Researcher: A phenylalanine on a loop, beside a run of largely hydrophobic strands, marks this site on the ATP synthase epsilon chain from Methylomarinovum. The binder is a 79-residue minibinder.

The target sequence is: MKLYVLLPERVLLETETVKVRAEAVDGHFCLEPRHVDFIAPLVPGVLSYVTPAGRTAYVAVDEGVLVKCGFEVRVSTFKAVAGDRLEILQAALAQEIRQLNEAEQATRSALARLESGILRQYGRLKTVLQ

The starting binder is: MFLREAIEVLLDFAEKRASRKSPKQLEKLIRTFFRALASISAEEIEKEVKKRLKEKGGKYSKLLKKIAKNAIKEYKKNR

In silico complex, binder last:
Amino acid sequence: MKLYVLLPERVLLETETVKVRAEAVDGHFCLEPRHVDFIAPLVPGVLSYVTPAGRTAYVAVDEGVLVKCGFEVRVSTFKAVAGDRLEILQAALAQEIRQLNEAEQATRSALARLESGILRQYGRLKTVLQ
Amino acid sequence: MFLREAIEVLLDFAEKRASRKSPKQLEKLIRTFFRALASISAEEIEKEVKKRLKEKGGKYSKLLKKIAKNAIKEYKKNR
Repeated sequence: MKLYVLLPERVLLETETVKVRAEAVDGHFCLEPRHVDFIAPLVPGVLSYVTPAGRTAYVAVDEGVLVKCGFEVRVSTFKAVAGDRLEILQAALAQEIRQLNEAEQATRSALARLESGILRQYGRLKTVLQ
Repeated sequence: MFLREAIEVLLDFAEKRASRKSPKQLEKLIRTFFRALASISAEEIEKEVKKRLKEKGGKYSKLLKKIAKNAIKEYKKNR
């Protein structure tokens, strides 16, 4: 099974693999050569693949799509970094996710405070009007 | 068989991103997704994109539809 990791302007990786694991919006999945044709939108995460020699290697990927067609798996993403050291890739990815989560958490926290304020007002009115 | 589902996933994903990306970034995203379908001819991809936009066009913004049509046109040129 051939794995391609495609960036907008170049091929980052082209390698033989016997197994690919990645995270889609719905959760993790695993692809082997006999898996049926498959497409999944990906979240930022770490894709892992196993070489024919049995070694596990990793690719940190941004948002993208994975397509398995026959014995070819193509991952198309805006950003990716390949490596043999999972800890380094996880740290780099966690920093990027933390930056996104901080902005998203600020927005969600503001919305949650508004919702809680409205619910407290409504709850006080129900108690008074009893 | 598979192509229809792939185009649905692609266009739906791009629509969810349309408000958060510039038109150029969105076009680049869509063209990059077409590269993931490299086992399928650009002409077949074009047919399916046009079919989806015609049959389910109300699901997608006018901006996305314009960008998707331009993205497949550029993909065919650079293929």

How do they meet?

Modeller: Every structure and outcome here is computed rather than measured, so real binding may differ. That phenylalanine, target F78, touches binder K21 and L29. The binder's first helix runs past target I39, P41 and E63, while its second lies against target P8, V65 and S76.

Researcher: Does S39D make the binder stickier?

Modeller: No, it is predicted to be about equally sticky. The serine, in a binder loop, only grazes target C69, and aspartate finds no lasting partner. Little seems to be at stake there, and the starting design remains the baseline.

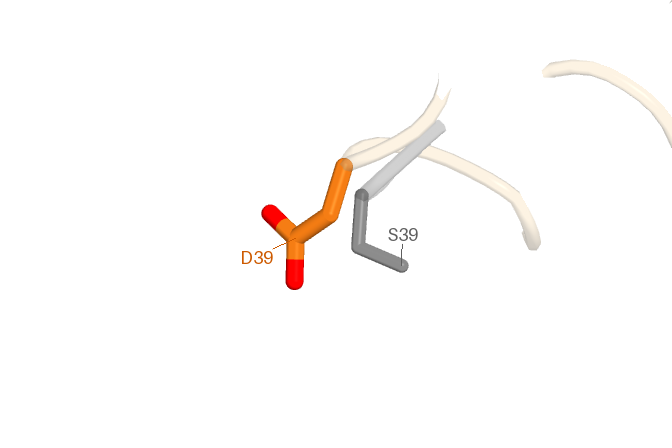
S39D, with the old binder laid onto the new pose, the old side chain gray and the new one orange; target residues, blue in close-ups, are too distant to be drawn here. Dashes in these pictures mark polar contacts in a single prediction; a bond that most other predictions lack is treated as absent in the text.

Researcher: Is R35N good or bad for binding?

Modeller: Neither, by prediction. The arginine on the second helix hydrogen-bonds to the backbone of target L7, whereas asparagine just brushes target R74. Binder F33 also gains contact with target I39, so the lost bond may be dispensable or compensated. R35 stays.

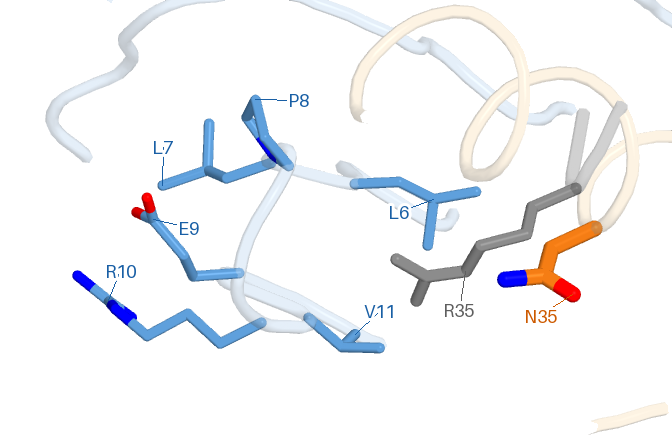
R35N, with target residues L6 through V11.

Researcher: How would you characterise the outcome of K28Y?

Modeller: Predicted binding is impaired. The lysine, also on the second helix, rests against target P8 and forms a salt bridge with target E9. Tyrosine keeps only the proline contact, and its ring apparently offers too little in return. The baseline holds.

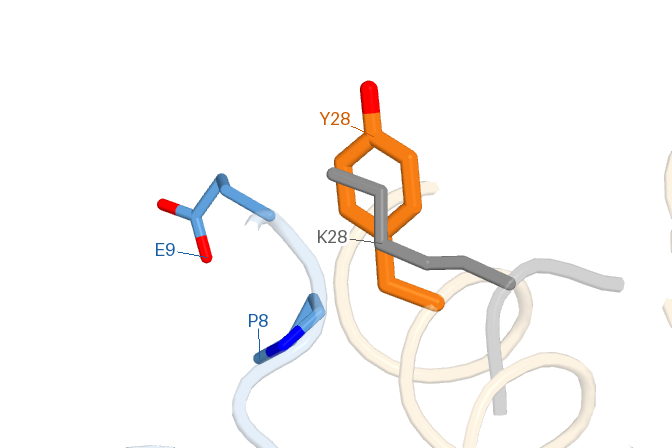
K28Y beside target P8 and E9.

Researcher: Suppose someone swaps in K28I instead. Is that an upgrade?

Modeller: Yes, a predicted upgrade, and it becomes the baseline. Isoleucine likewise keeps target P8 and gives up E9, and binder R20 loses its salt bridge to target E63. Losing the lysine's charge therefore cannot alone explain the tyrosine result. A compact, branched hydrocarbon probably fits the proline ring better.

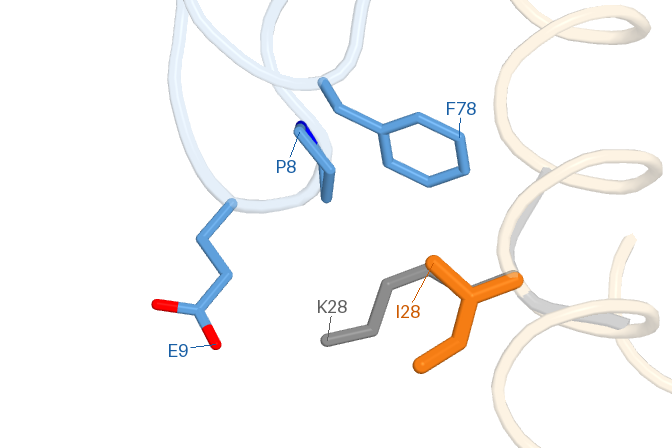
K28I with target P8, E9 and F78.

Researcher: Does L37W make that baseline stickier?

Modeller: No, less sticky in the prediction, so it is dropped. This binder loop position touches target V67 with either side chain. Binder R20 regains its salt bridge, but binder T32 loses a backbone hydrogen bond to target S76, and binder F33 and R35 leave target G64 and L6, respectively. The bulky indole may nudge the second helix out of place.

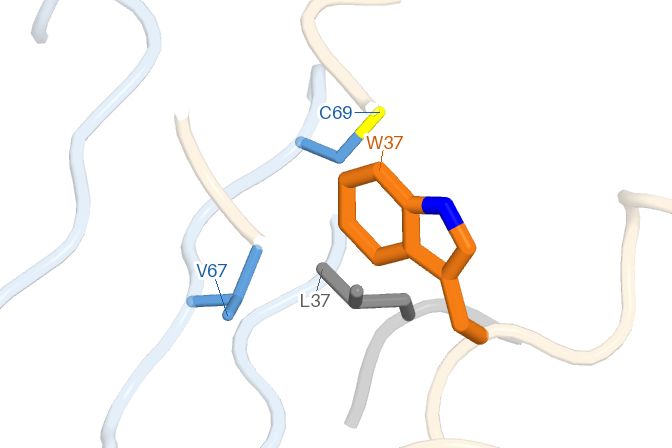
L37W near target V67 and C69.

Researcher: Good or bad for binding: L37E?

Modeller: Bad, as modelled. Glutamate only skims target V67 and R74, and the same second-helix contacts disappear, although binder F13 and L26 reach target F78. A charge is a poor partner for valine. Both substitutions suggest that this spot suits a medium-sized hydrophobic residue, and leucine stays.

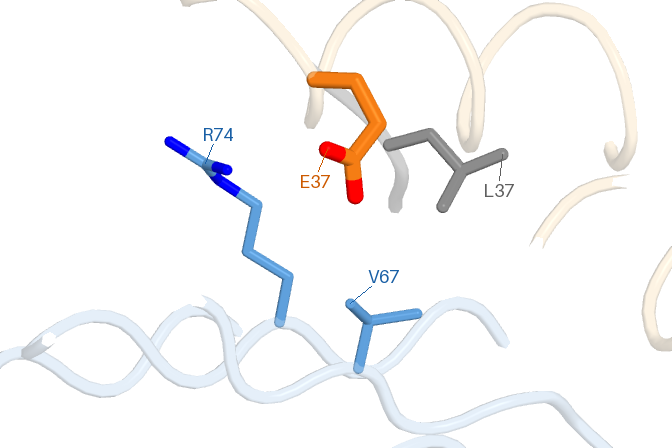
L37E near target V67 and R74.

Researcher: Characterise the outcome of F33Y.

Modeller: Predicted binding is essentially unchanged. On the second helix, phenylalanine lies against target G64, V65 and S76, and tyrosine retains G64 and V65. The shared ring seems to do similar work, with no evident benefit from the hydroxyl. The baseline keeps phenylalanine at this step.

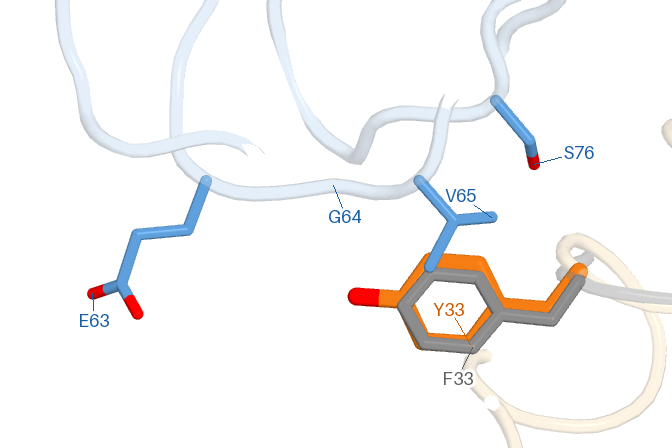
F33Y with target E63, G64, V65 and S76.

Researcher: Would swapping in A6I be an upgrade?

Modeller: No, a computed downgrade, and it is left out. Alanine on the first helix lightly touches target I39, and isoleucine makes fuller contact. That sounds helpful, so the contacts don't explain the result. Perhaps the helix sits too close to accommodate a larger side chain comfortably.

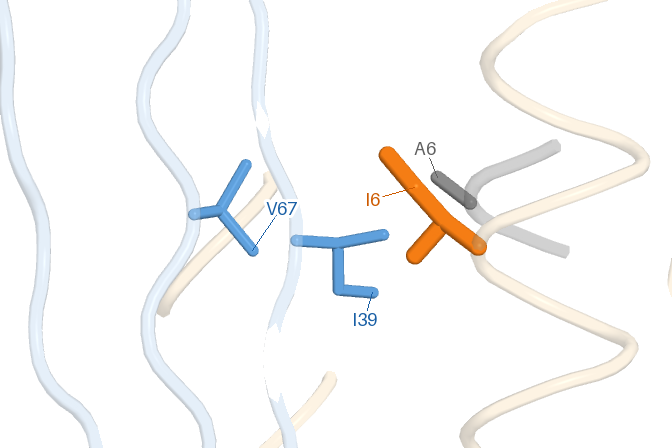
A6I beside target I39 and V67.

Researcher: Does T32H make the binder stickier?

Modeller: Yes, it is predicted to be stickier, and it joins K28I in the baseline. Threonine on the second helix touches target S76 and makes a backbone hydrogen bond to it. Histidine instead leans on target L6 and hydrogen-bonds to the backbone of target L7, taking over both roles from binder R35. Its flat, polar ring plausibly suits a strand offering both a hydrophobic side chain and an available backbone group.

Other changes may contribute: binder F13 meets target F78, binder Q25 meets target P8, and binder R20 pairs with target E63 again, while binder F33 leaves target G64.

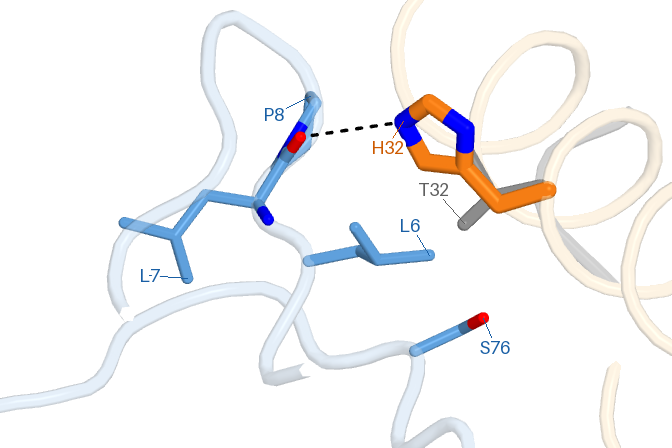
T32H, with the old binder laid onto the new pose, among target L6, L7, P8 and S76.

Researcher: Is L26F good or bad?

Modeller: Bad for predicted binding, by a wide margin. Leucine on the second helix sits against target F78, but phenylalanine holds no stable target contact, and the binder shifts. Binder F13 and K21 also lose target F78, and binder Q25 loses target P8. New contacts, including binder L10 with target V65, fail to compensate. The larger ring probably cannot fit the cluster around target F78, and leucine is retained.

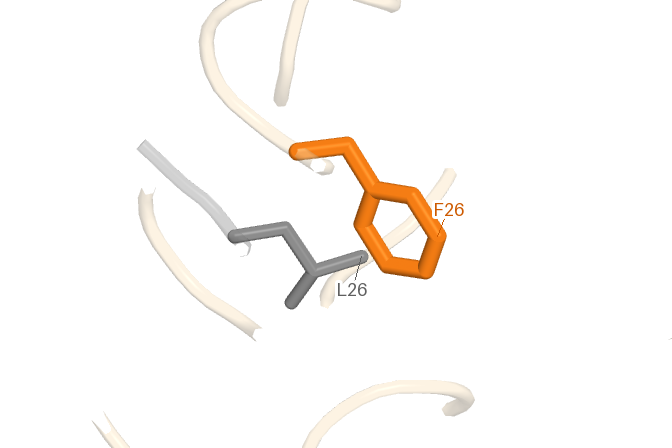
L26F, with the old binder laid onto the new pose and no target residue near enough to draw.

Researcher: How would you describe the outcome of F2V?

Modeller: Binding is expected to stay about the same. The phenylalanine at the start of the first helix covers target D37, F38 and I39, and valine lets go of them. Binder M1 picks up target D37, which may partly compensate, but the ring seems less important than its contacts suggest. The mutation is not carried forward.

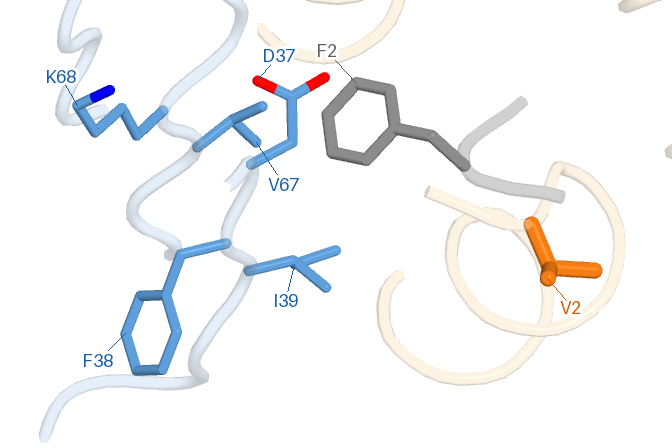
F2V with target D37, F38, I39, V67 and K68.

Researcher: Suppose H32N goes in. An upgrade?

Modeller: No, a predicted downgrade, so histidine stays. Asparagine preserves both the contact with target L6 and the hydrogen bond to the target L7 backbone, and binder L29 even gains a backbone hydrogen bond to target S76. The contacts leave this unexplained. Histidine's ring may supply a broader surface than either asparagine or threonine.

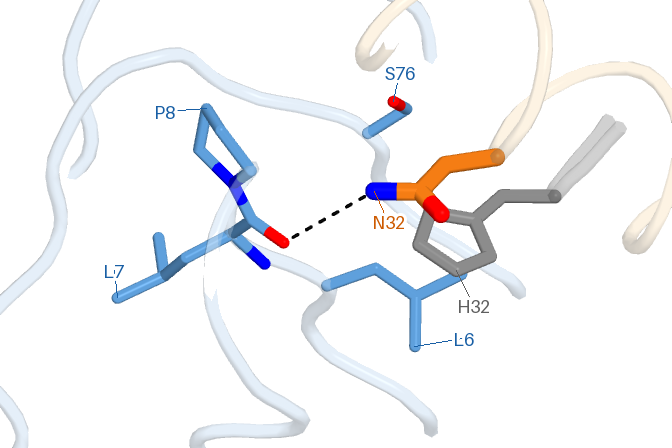
H32N among target L6, L7, P8 and S76.

Researcher: Does A6L make the binder any stickier?

Modeller: No, it is modelled as far less sticky and is discarded. Leucine presses on target I39, which alanine only brushes, and binder F2 loses target F38. Binder K21 gains a salt bridge to target E63 and binder Q25 reaches target F78, without rescuing it. Together with A6I, this suggests that the first helix needs a small residue here.

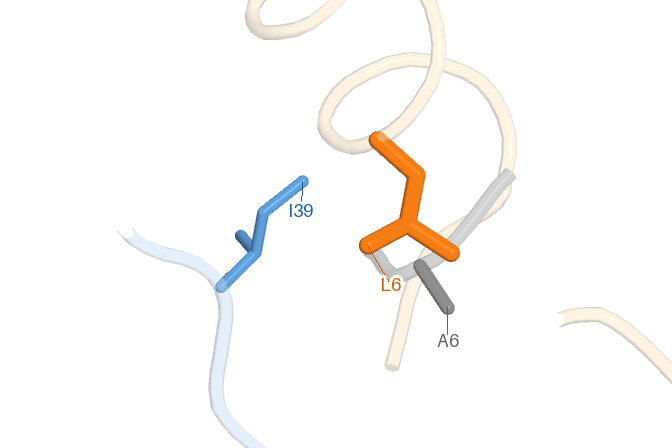
A6L beside target I39.

Researcher: Good or bad: Q25D?

Modeller: Good, according to the prediction, and it enters the baseline. Glutamine, early in the second helix, touches target P8, while aspartate touches both P8 and F78 of the target. No salt bridge appears, so the shorter side chain may simply fit better. Aspartate can also stabilise the first turn of a helix.

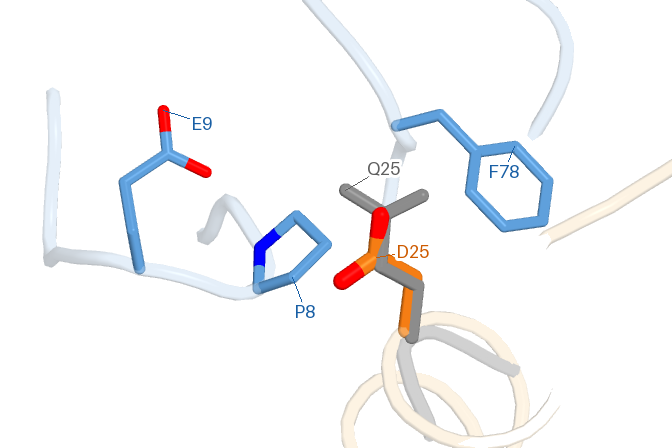
Q25D with target P8, E9 and F78.

Researcher: Characterise what K21R does.

Modeller: Computed binding is about unchanged. The lysine, in a binder loop, pairs with target D62 and rests on target F78, close to the like charge of target R113. Arginine keeps the D62 and F78 contacts and adds a salt bridge to target E63. Surface ion pairs compete with water, which may be why this brings no clear gain. Lysine stays.

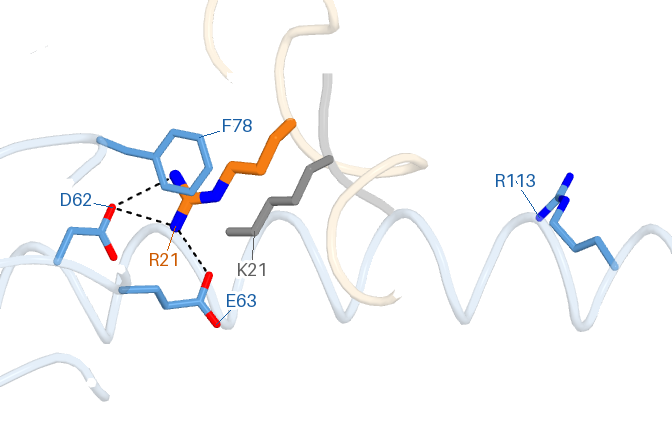
K21R with target D62, E63, F78 and R113.

Researcher: Would K62P be an upgrade?

Modeller: No, the prediction is more of a wash. Neither residue, on the binder's fourth helix, makes lasting contact with the target. Proline can disrupt a helix, but no cost to modelled binding shows here. The baseline is unchanged.

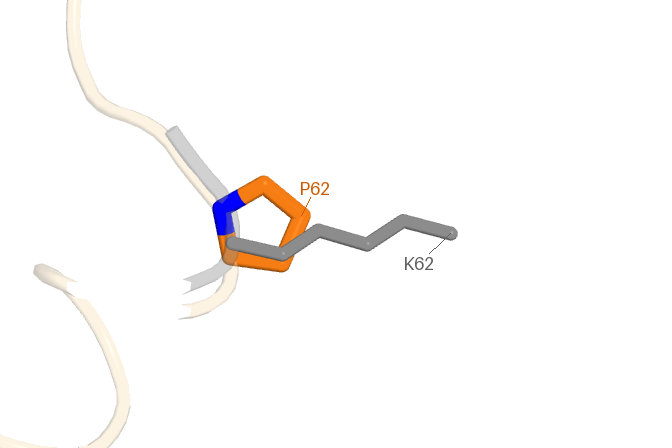
K62P, with no target residue close enough to draw.

Researcher: Do F33L and A36G together make the binder stickier?

Modeller: Yes, the pair is predicted to be stickier, and both are kept. On the second helix, leucine retains phenylalanine's contacts with target V65 and V67 and trades target I39 for S76. Alanine rests on target V67 and R74, whereas glycine only grazes those and target C69.

Binder L29 loses target T77 but gains a backbone hydrogen bond to target S76, and binder H32 moves its hydrogen bond from target L7 to that same serine. Smaller residues may let the helix settle against the strands, but this step cannot assign credit to either mutation alone.

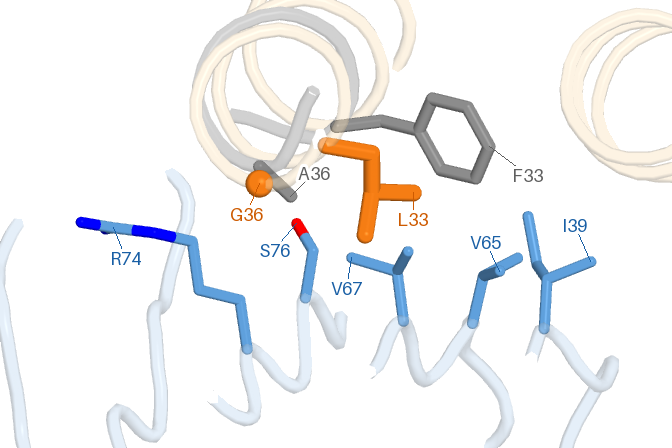
F33L and A36G with target I39, V65, V67, R74 and S76.

Researcher: Which design comes out best overall?

Modeller: The one carrying Q25D, I28 in place of lysine, T32H, F33L and A36G. Its predicted binding is far better than the starting design's, and its interface is modelled with confidence.

Its sequence is: MFLREAIEVLLDFAEKRASRKSPKDLEILIRHLFRGLASISAEEIEKEVKKRLKEKGGKYSKLLKKIAKNAIKEYKKNR

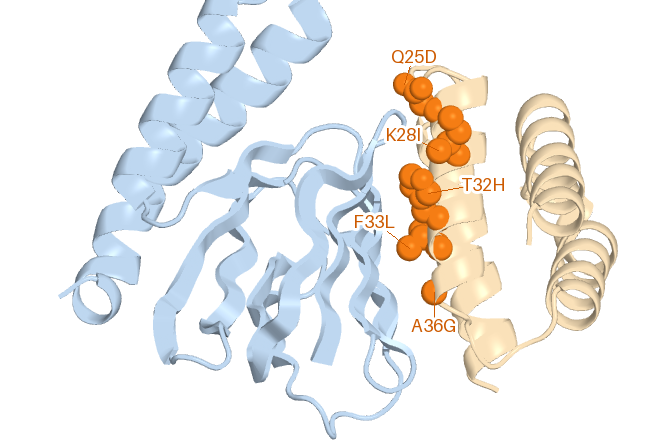
The whole final complex, with the target pale blue, the binder pale orange and side chains that differ from the start as orange spheres.

Researcher: What does this target want from a binder?

Modeller: The predictions favor a closely fitting second helix. Around target P8 and F78, they favor a short aspartate at binder position 25, leucine at 26 and a branched hydrophobic isoleucine at 28, with binder F13, K21 and L29 also surrounding the target's phenylalanine. At binder position 32 they prefer histidine, which combines ring contact with hydrogen bonding. Over the strand bearing target V65 and V67, they favor binder L33 and G36 as a pair, with leucine retained at 37. On the first helix, a small alanine at position 6 suits target I39. Binder R17 and R20 supply positive charge to target E63, though neither is tested directly.

The predictions argue against extra bulk at binder positions 6 and 26, tyrosine at 28, asparagine at 32, and tryptophan or glutamate at 37. At this site, they appear to reward side chains of suitable size and shape more than added salt bridges.